Side-chain changes in a minibinder against a fungal neutral protease

The site on neutral protease 2 homolog UREG_02006, from Uncinocarpus reesii, posed a mixed chemical problem. Aromatic and aliphatic side chains on a strand and its neighbouring loops lay beside polar groups and several acids, so a binder had to cover a greasy surface while accommodating charges that are costly to remove from water. The starting design was a 75-residue minibinder that met this surface with two helices. All structures and outcomes described here were predicted computationally, and none has been tested in the laboratory.

Target sequence: TRIDGNSCRGNYGQLLSRALQGCSSYAGRAAQAASNGDAQKFQEYFKTNSPQVRQSVAARFQAIVQECSSASNGKTTYLCEDRFRFCQPGLIAYTIPTQSVVANCPSYWKLPPVVNRGLEPDHGYVVVHEFTHATSIFSPGTEDHGYGYEECRRLNAQQSLSNADNYSLFAAAVSRGA

Starting binder sequence: MSEKLSREERIERLRRRLKAIAKDTESLFRENLRALERNGVEVTKEKAREIARRHLEVHSEAVKKAFEDFLEEEE

A model of the two together, with the target as the first chain:
């Protein structure tokens, strides 16, 4: 992703760079787990073990790995400020899916940079989540049918495949041993 | 050699671009609704107007650029 030099000055730029490394690690491990990992863990988050669905999920995670490590060759622009004034209480970040833009809200910077246990979001988790929306990374982009483990568990397979947080929760579970 | 797109083909490309802009607007609005619900935020008339204005601004700017790009290509 292309880090926006104007809004990502100083500490925000450093935090985002580290978040992109975390995103690459999350998505890389998730791609492997989707391809050839435990079937029960995959089914917990995607509600099926269809080889076609596993392949599709793995491909999306691989595309996210490529974007998280792409730097100036990336397909998306990442903003450290709310350029389009969409932020409000409870919104951590947002993506304009077909315009290849991601923006962090003030709440993003209040999250821990790294979480080692459980399923709570950290900076890299949110980057994985937002990148599932961007159609330039992998099409079709995801929606937001639910957030957090409990809501995502209630989604059916079709909803889960198209829900951003199912991907980020799976990636967190795989990387953190949850 | 590839030929230039006909005006009709360029209008169809514009139509597809406008559909993508509308889908983006819907996706962002759904995300906003989920955030308000999740956090129990009361939506006053003033807040509703502000949310609508934000979406209109982003949508309108994207549509404007789509038309500008089409007209500039007419040369």
């Amino acid at each position: 992703t292309r880090i926006d030099g104007n809004s990502c000055r100083g500490n925000y730029g450093q935090l985002l760079s580290r978040a992109l490394q975390g995103c690459s690690s999350y998505a890389g491990r998730a791609a492997q787990a989707a391809s050839n990992g435990d079937a029960q863990k995959f089914q917990e988050y995607f509600k099926t073990n269809s080889p076609q669905v596993r392949q599709s999920v793995a491909a999306r995670f691989q595309a996210i790995v490529q974007e998280c490590s792409s730097a100036s060759n990336g397909k998306t622009t990442y903003l450290c400020e709310d350029r389009f004034r969409f932020c409000q209480p409870g919104l951590i970040a947002y993506t304009i899916p077909t315009q290849s833009v991601v923006a962090n809200c003030p709440s993003y910077w209040k999250l821990p940079p790294v979480v080692n246990r459980g399923l709570e979001p950290d900076h890299g988790y949110v980057v994985v989540h937002e990148f599932t929306h961007a159609t330039s990374i992998f099409s079709p982009g995801t929606e937001d049918h639910g957030y957090g483990y409990e809501e995502c568990r209630r989604l059916n397979a079709q909803q889960s495949l198209s829900n951003a947080d199912n991907y980020s929760l799976f990636a967190a579970a795989v990387s953190r041993g949850a | 050699m590839s030929e230039k797109l006909s005006r009709e083909e360029r209008i169809e490309r514009l139509r597809r671009r406008l559909k993508a802009i509308a889908k983006d607007t819907e996706s962002l609005f759904r995300e906003n609704l989920r955030a308000l619900e999740r956090n129990g935020v009361e939506v006053t008339k003033e807040k509703a107007r502000e949310i609508a204005r934000r979406h209109l601004e982003v949508h309108s700017e994207a549509v404007k650029k789509a038309f500008e790009d089409f007209l500039e290509e007419e040369e």

Each variant was made from, and compared with, the best design so far, called the template. Residues of the protease are marked as the target's; all others belong to the binder.

Variant 1 carried S27R, replacing a first-helix serine that only grazed target P97. The mutation was predicted to weaken binding and was dropped. The binder could not be placed reliably, so no contacts were available to explain the loss.

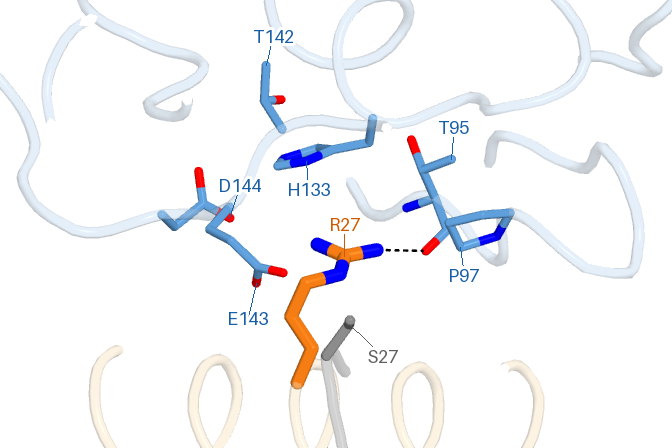
S27R near target P97, H133, E143 and D144, with the old side chain in gray, the new one in orange and target residues in blue. Here and below, any dashes link polar atoms that lie close in one sampled model; the description keeps to bonds found in a majority of the models.

Variant 2 made R38M in the first helix, where the arginine rested against target Y147. Predicted affinity was essentially unchanged, and the template was retained. Methionine lay against the same ring, suggesting that this contact needed a long side chain more than a positive charge.

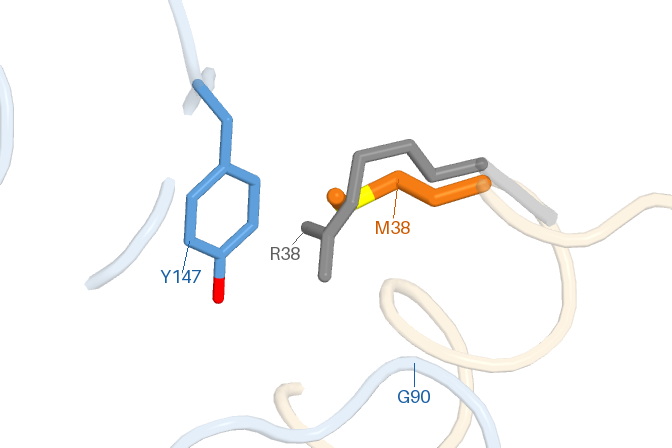
R38M beside target G90 and Y147.

Variant 3 combined D24Q/H55V. In the first helix, D24 lay against target I96, P97 and T98 and hydrogen-bonded to both the backbone and side chain of that threonine; in the second, H55 touched target F86. Predicted affinity was lower, and neither mutation was kept. No dependable complex emerged. The longer glutamine may have disturbed the hydrogen bonds, or valine may have fitted the ring poorly, but the two effects could not be separated.

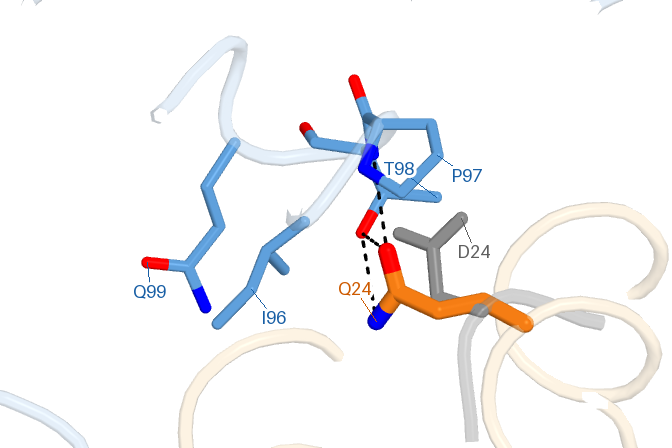
D24Q with target I96, P97, T98 and Q99.

Variant 4 introduced N32G/L36N/R54T/A62L. N32 hydrogen-bonded to target Q88, which L36 also touched. On the second helix, R54 contacted target R85 and F86 and bonded to the former's backbone, while A62 scarcely reached target Q99. Predicted binding stayed about level, leaving the template in place. G32, N36 and T54 made only glancing contacts, but L62 settled against target Q99 and R30 gained a salt bridge to target E143. Gains and losses may have cancelled.

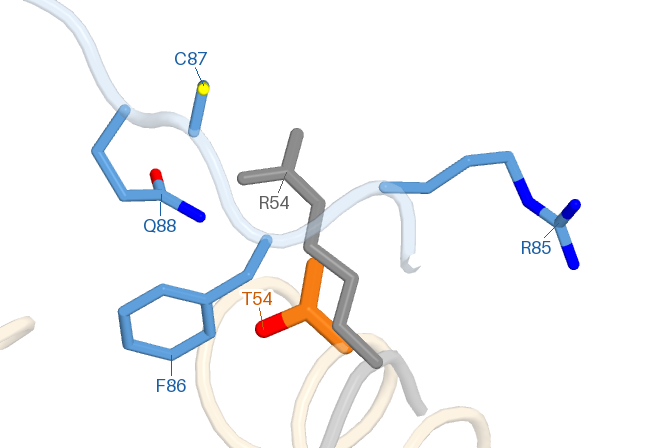
R54T near target R85, F86 and Q88.

In variant 5, N32T/R38Y altered the hydrogen-bond partner of target Q88 and the arginine lying on target Y147. There was little change in predicted affinity, and the pair was not adopted. T32 packed against target Q88, and Y38 against target Y147 and G148. As with methionine, an uncharged side chain seemed able to supply the packing at position 38.

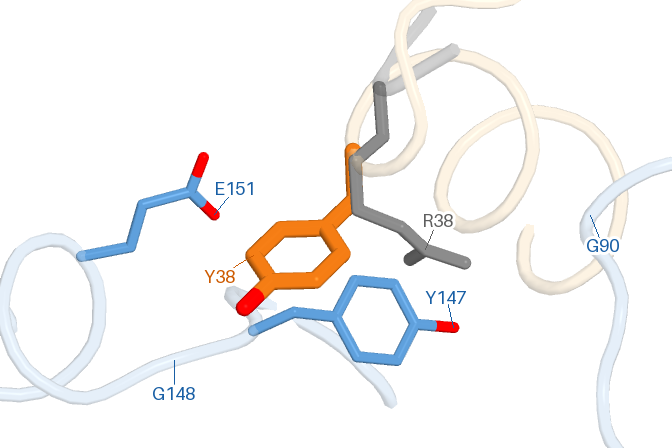
R38Y with target Y147, G148 and E151.

Variant 6 carried K23Q/K65E. K23, on the first helix, formed a salt bridge with target E143, whereas K65, on the second, had no persistent partner on the target. The pair was predicted to strengthen binding and became the template. Neither new residue held a steady contact, but R30 took over the bridge to target E143 and L36 reached target P89. The R30 bridge had also appeared in variants 2 and 4 without a net benefit, so the contacts did not readily explain the gain.

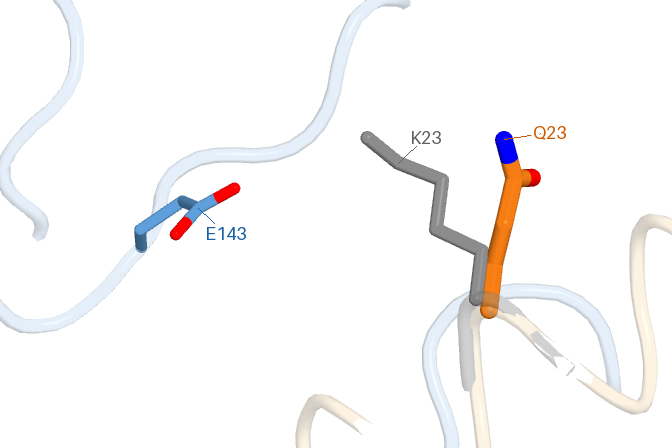
K23Q and target E143.

Variant 7 made H55P at the histidine that leaned on target F86. Predicted affinity was far lower, and the mutation was discarded. No reliable binding arrangement was found. Proline lacks the amide hydrogen that helical hydrogen bonding requires, so it probably distorted the second helix as well as removing a ring contact.

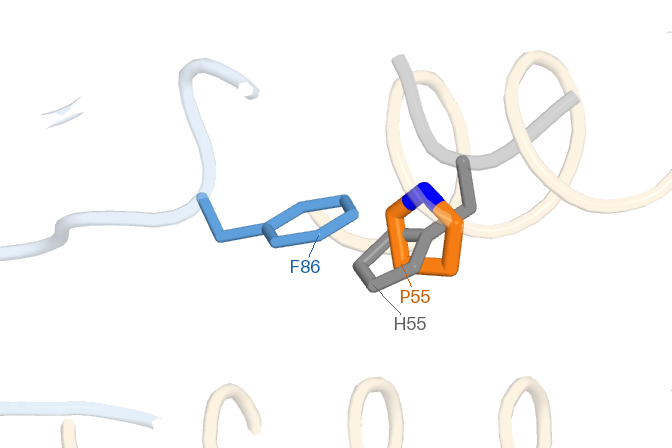
H55P beside target F86.

Variant 8 combined L28W/A35Y on the first helix. L28 sat among target F86, Y94 and I96, and A35 lay against target L91. These mutations were predicted to weaken binding greatly and were not kept. The binder's position became uncertain. Both changes put large rings where smaller side chains already met the target, making crowding a plausible cause, although either could have been responsible.

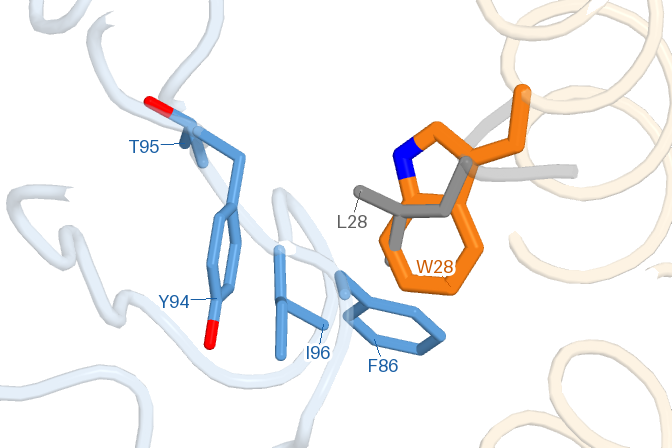
L28W among target F86, Y94 and I96.

Variant 9 introduced L28W/E31F/R38K/H55V. L28 occupied the hydrophobic patch just described, and E31 touched target L91 close to target E130 and D144. R38 lay on target Y147 and, in this template, paired with target E151; H55 met target F86. Predicted affinity fell steeply, so the template stood. Again there was no trustworthy complex to inspect. L28W and H55V had each appeared in an earlier loss, which cast suspicion on them without isolating either.

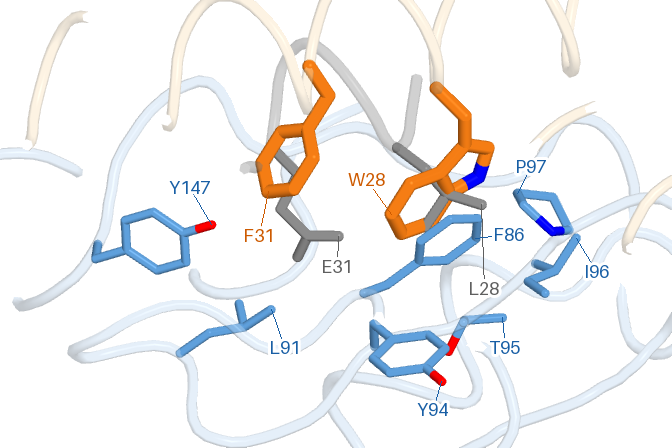
L28W and E31F with target F86, L91, Y94, I96 and Y147.

Variant 10 made L28I, exchanging the leucine against target F86, Y94 and I96 for its isomer. Binding was predicted to be much the same, and leucine was retained. Isoleucine touched target F86 and I96, while E31 picked up the contact with target Y94. The patch apparently tolerated a different branching pattern at the same side-chain volume.

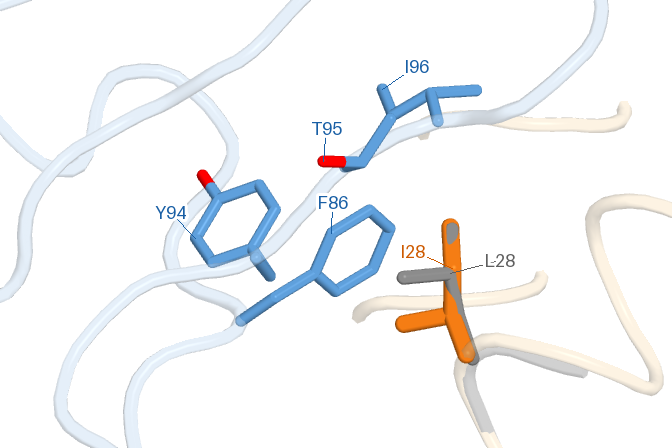
L28I beside target F86, Y94 and I96.

Variant 11 carried E31K/H59F/E72K. E31 rested on target L91 with its negative charge near the acids E130 and D144 of the target. In the second helix, H59 touched target F86, and E72 made no lasting contact. Predicted affinity was higher, and all three mutations entered the template. K31 preserved the packing and formed salt bridges with both acids, while F59 reached target I96 as well as F86. Turning repulsion into attraction was a likely contributor, but the added hydrophobic contact or the change in overall charge could also have mattered.

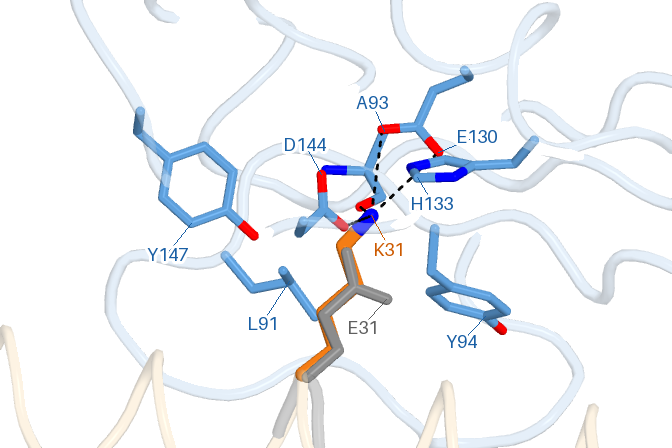
E31K with target L91, A93, E130 and D144.

Variant 12 combined S27R/N32Q/N39A/R53E. S27 brushed target P97; N32 hydrogen-bonded to target Q88 and the backbone of target F86; N39 touched target P89 and bonded to its backbone; R53 had no stable target contact. Together, the mutations were predicted to strengthen binding and were carried forward. R27 formed a salt bridge with target E143, and Q32 kept the backbone bond while packing against target F86 and Q88. A39 stayed on target P89, joined by V41, although F59 lost its contacts. S27R alone had lowered predicted affinity in the starting design, so either its effect depended on its surroundings or the other mutations outweighed it.

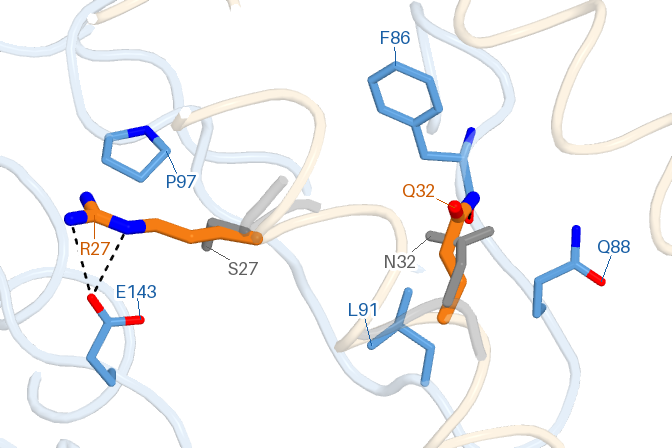
N32Q and S27R with target F86, Q88, P97 and E143.

In variant 13, I21T/A35N changed two first-helix residues, an isoleucine that hardly reached target Q99 and an alanine set against target G90 and L91. Predicted affinity barely moved, and the template was kept. T21 had no steady contact, while N35 touched target L91 and hydrogen-bonded to target Q88 and the backbone of target P89. L28 and K31 lost some packing, which may have offset the new bonds.

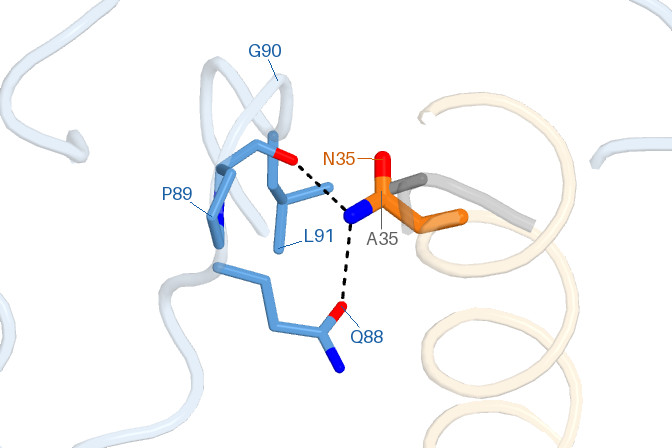
A35N near target Q88, P89, G90 and L91.

Variant 14 made L28I in the current template, where leucine still contacted target F86, Y94 and I96. Predicted affinity was slightly higher, and the mutation was adopted. I28 touched target F86 and I96, and F59 regained contact with both. Isoleucine may have let the phenylalanine share this patch, which would fit its neutral effect in variant 10, where position 59 was histidine.

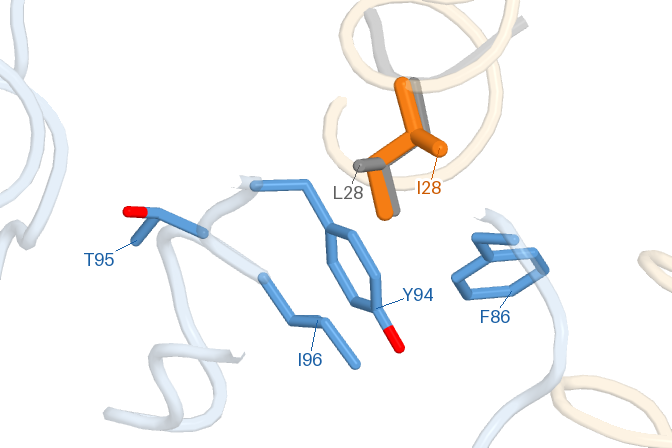
L28I with target F86, Y94, T95 and I96.

Variant 15 introduced A20E/A35Y/L36A/K47Q. A20 touched target T98, A35 met target G90 and L91, and L36 covered target Q88 and P89; from the second helix, K47 hydrogen-bonded to target Q88. The set was predicted to weaken binding sharply and was rejected. E20 stayed on target T98 and Y35 contacted target Q88, G90 and L91, but A36 and Q47 largely lost hold of that loop. K31 also lost its salt bridge to target E130 and its bond to the backbone of target A93. Tyrosine, present in variant 8 too, may have displaced the helix where the smaller asparagine had been tolerated, though it was never tested alone.

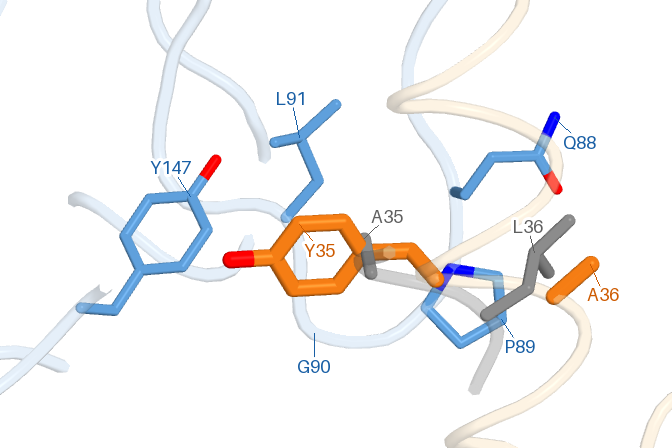
A35Y and L36A beside target Q88, P89, G90 and L91.

The best design overall was variant 14, which carried K23Q/S27R/L28I/E31K/N32Q/N39A/R53E/H59F/K65E/E72K and had a far higher predicted affinity than the starting binder.

Final binder sequence: MSEKLSREERIERLRRRLKAIAQDTERIFRKQLRALERAGVEVTKEKAREIAERHLEVFSEAVKEAFEDFLKEEE

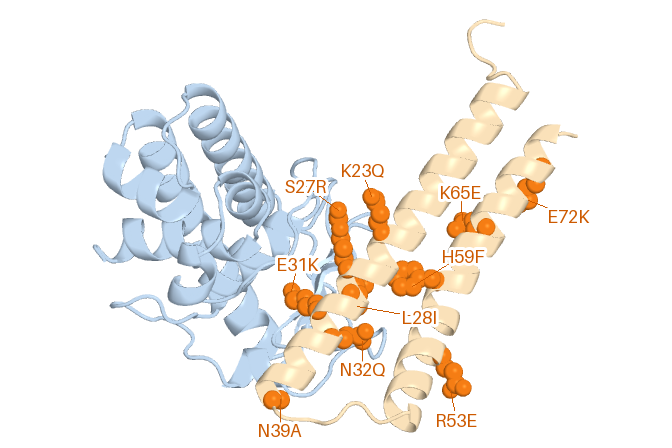
The whole final complex, with the target in pale blue, the binder in pale orange and side chains that differ from the start as orange spheres.

Taken together, the predictions favored a hydrophobic centre flanked by matched polar groups. A medium-sized aliphatic residue at 28, with H55, V58 and F59, covered the patch around target F86 and I96. D24 supplied hydrogen bonds to target T98. Positive side chains at 31 and 34 faced the target's acids, K31 pairing with target E130 and D144 and R34 with target E151, while E57 paired with target R85. Along the target loop from Q88 to L91, the favored design used polar Q32 and K47, small alanines at 35 and 39, and nonpolar L36 and V41. Position 38 was more permissive, accepting arginine, methionine or tyrosine against target Y147.

The predictions argued most directly against proline at 55. With less certainty, because the mutations came in groups, they also disfavored an acid at 31, bulky aromatic rings at 28 or 35, and valine at 55.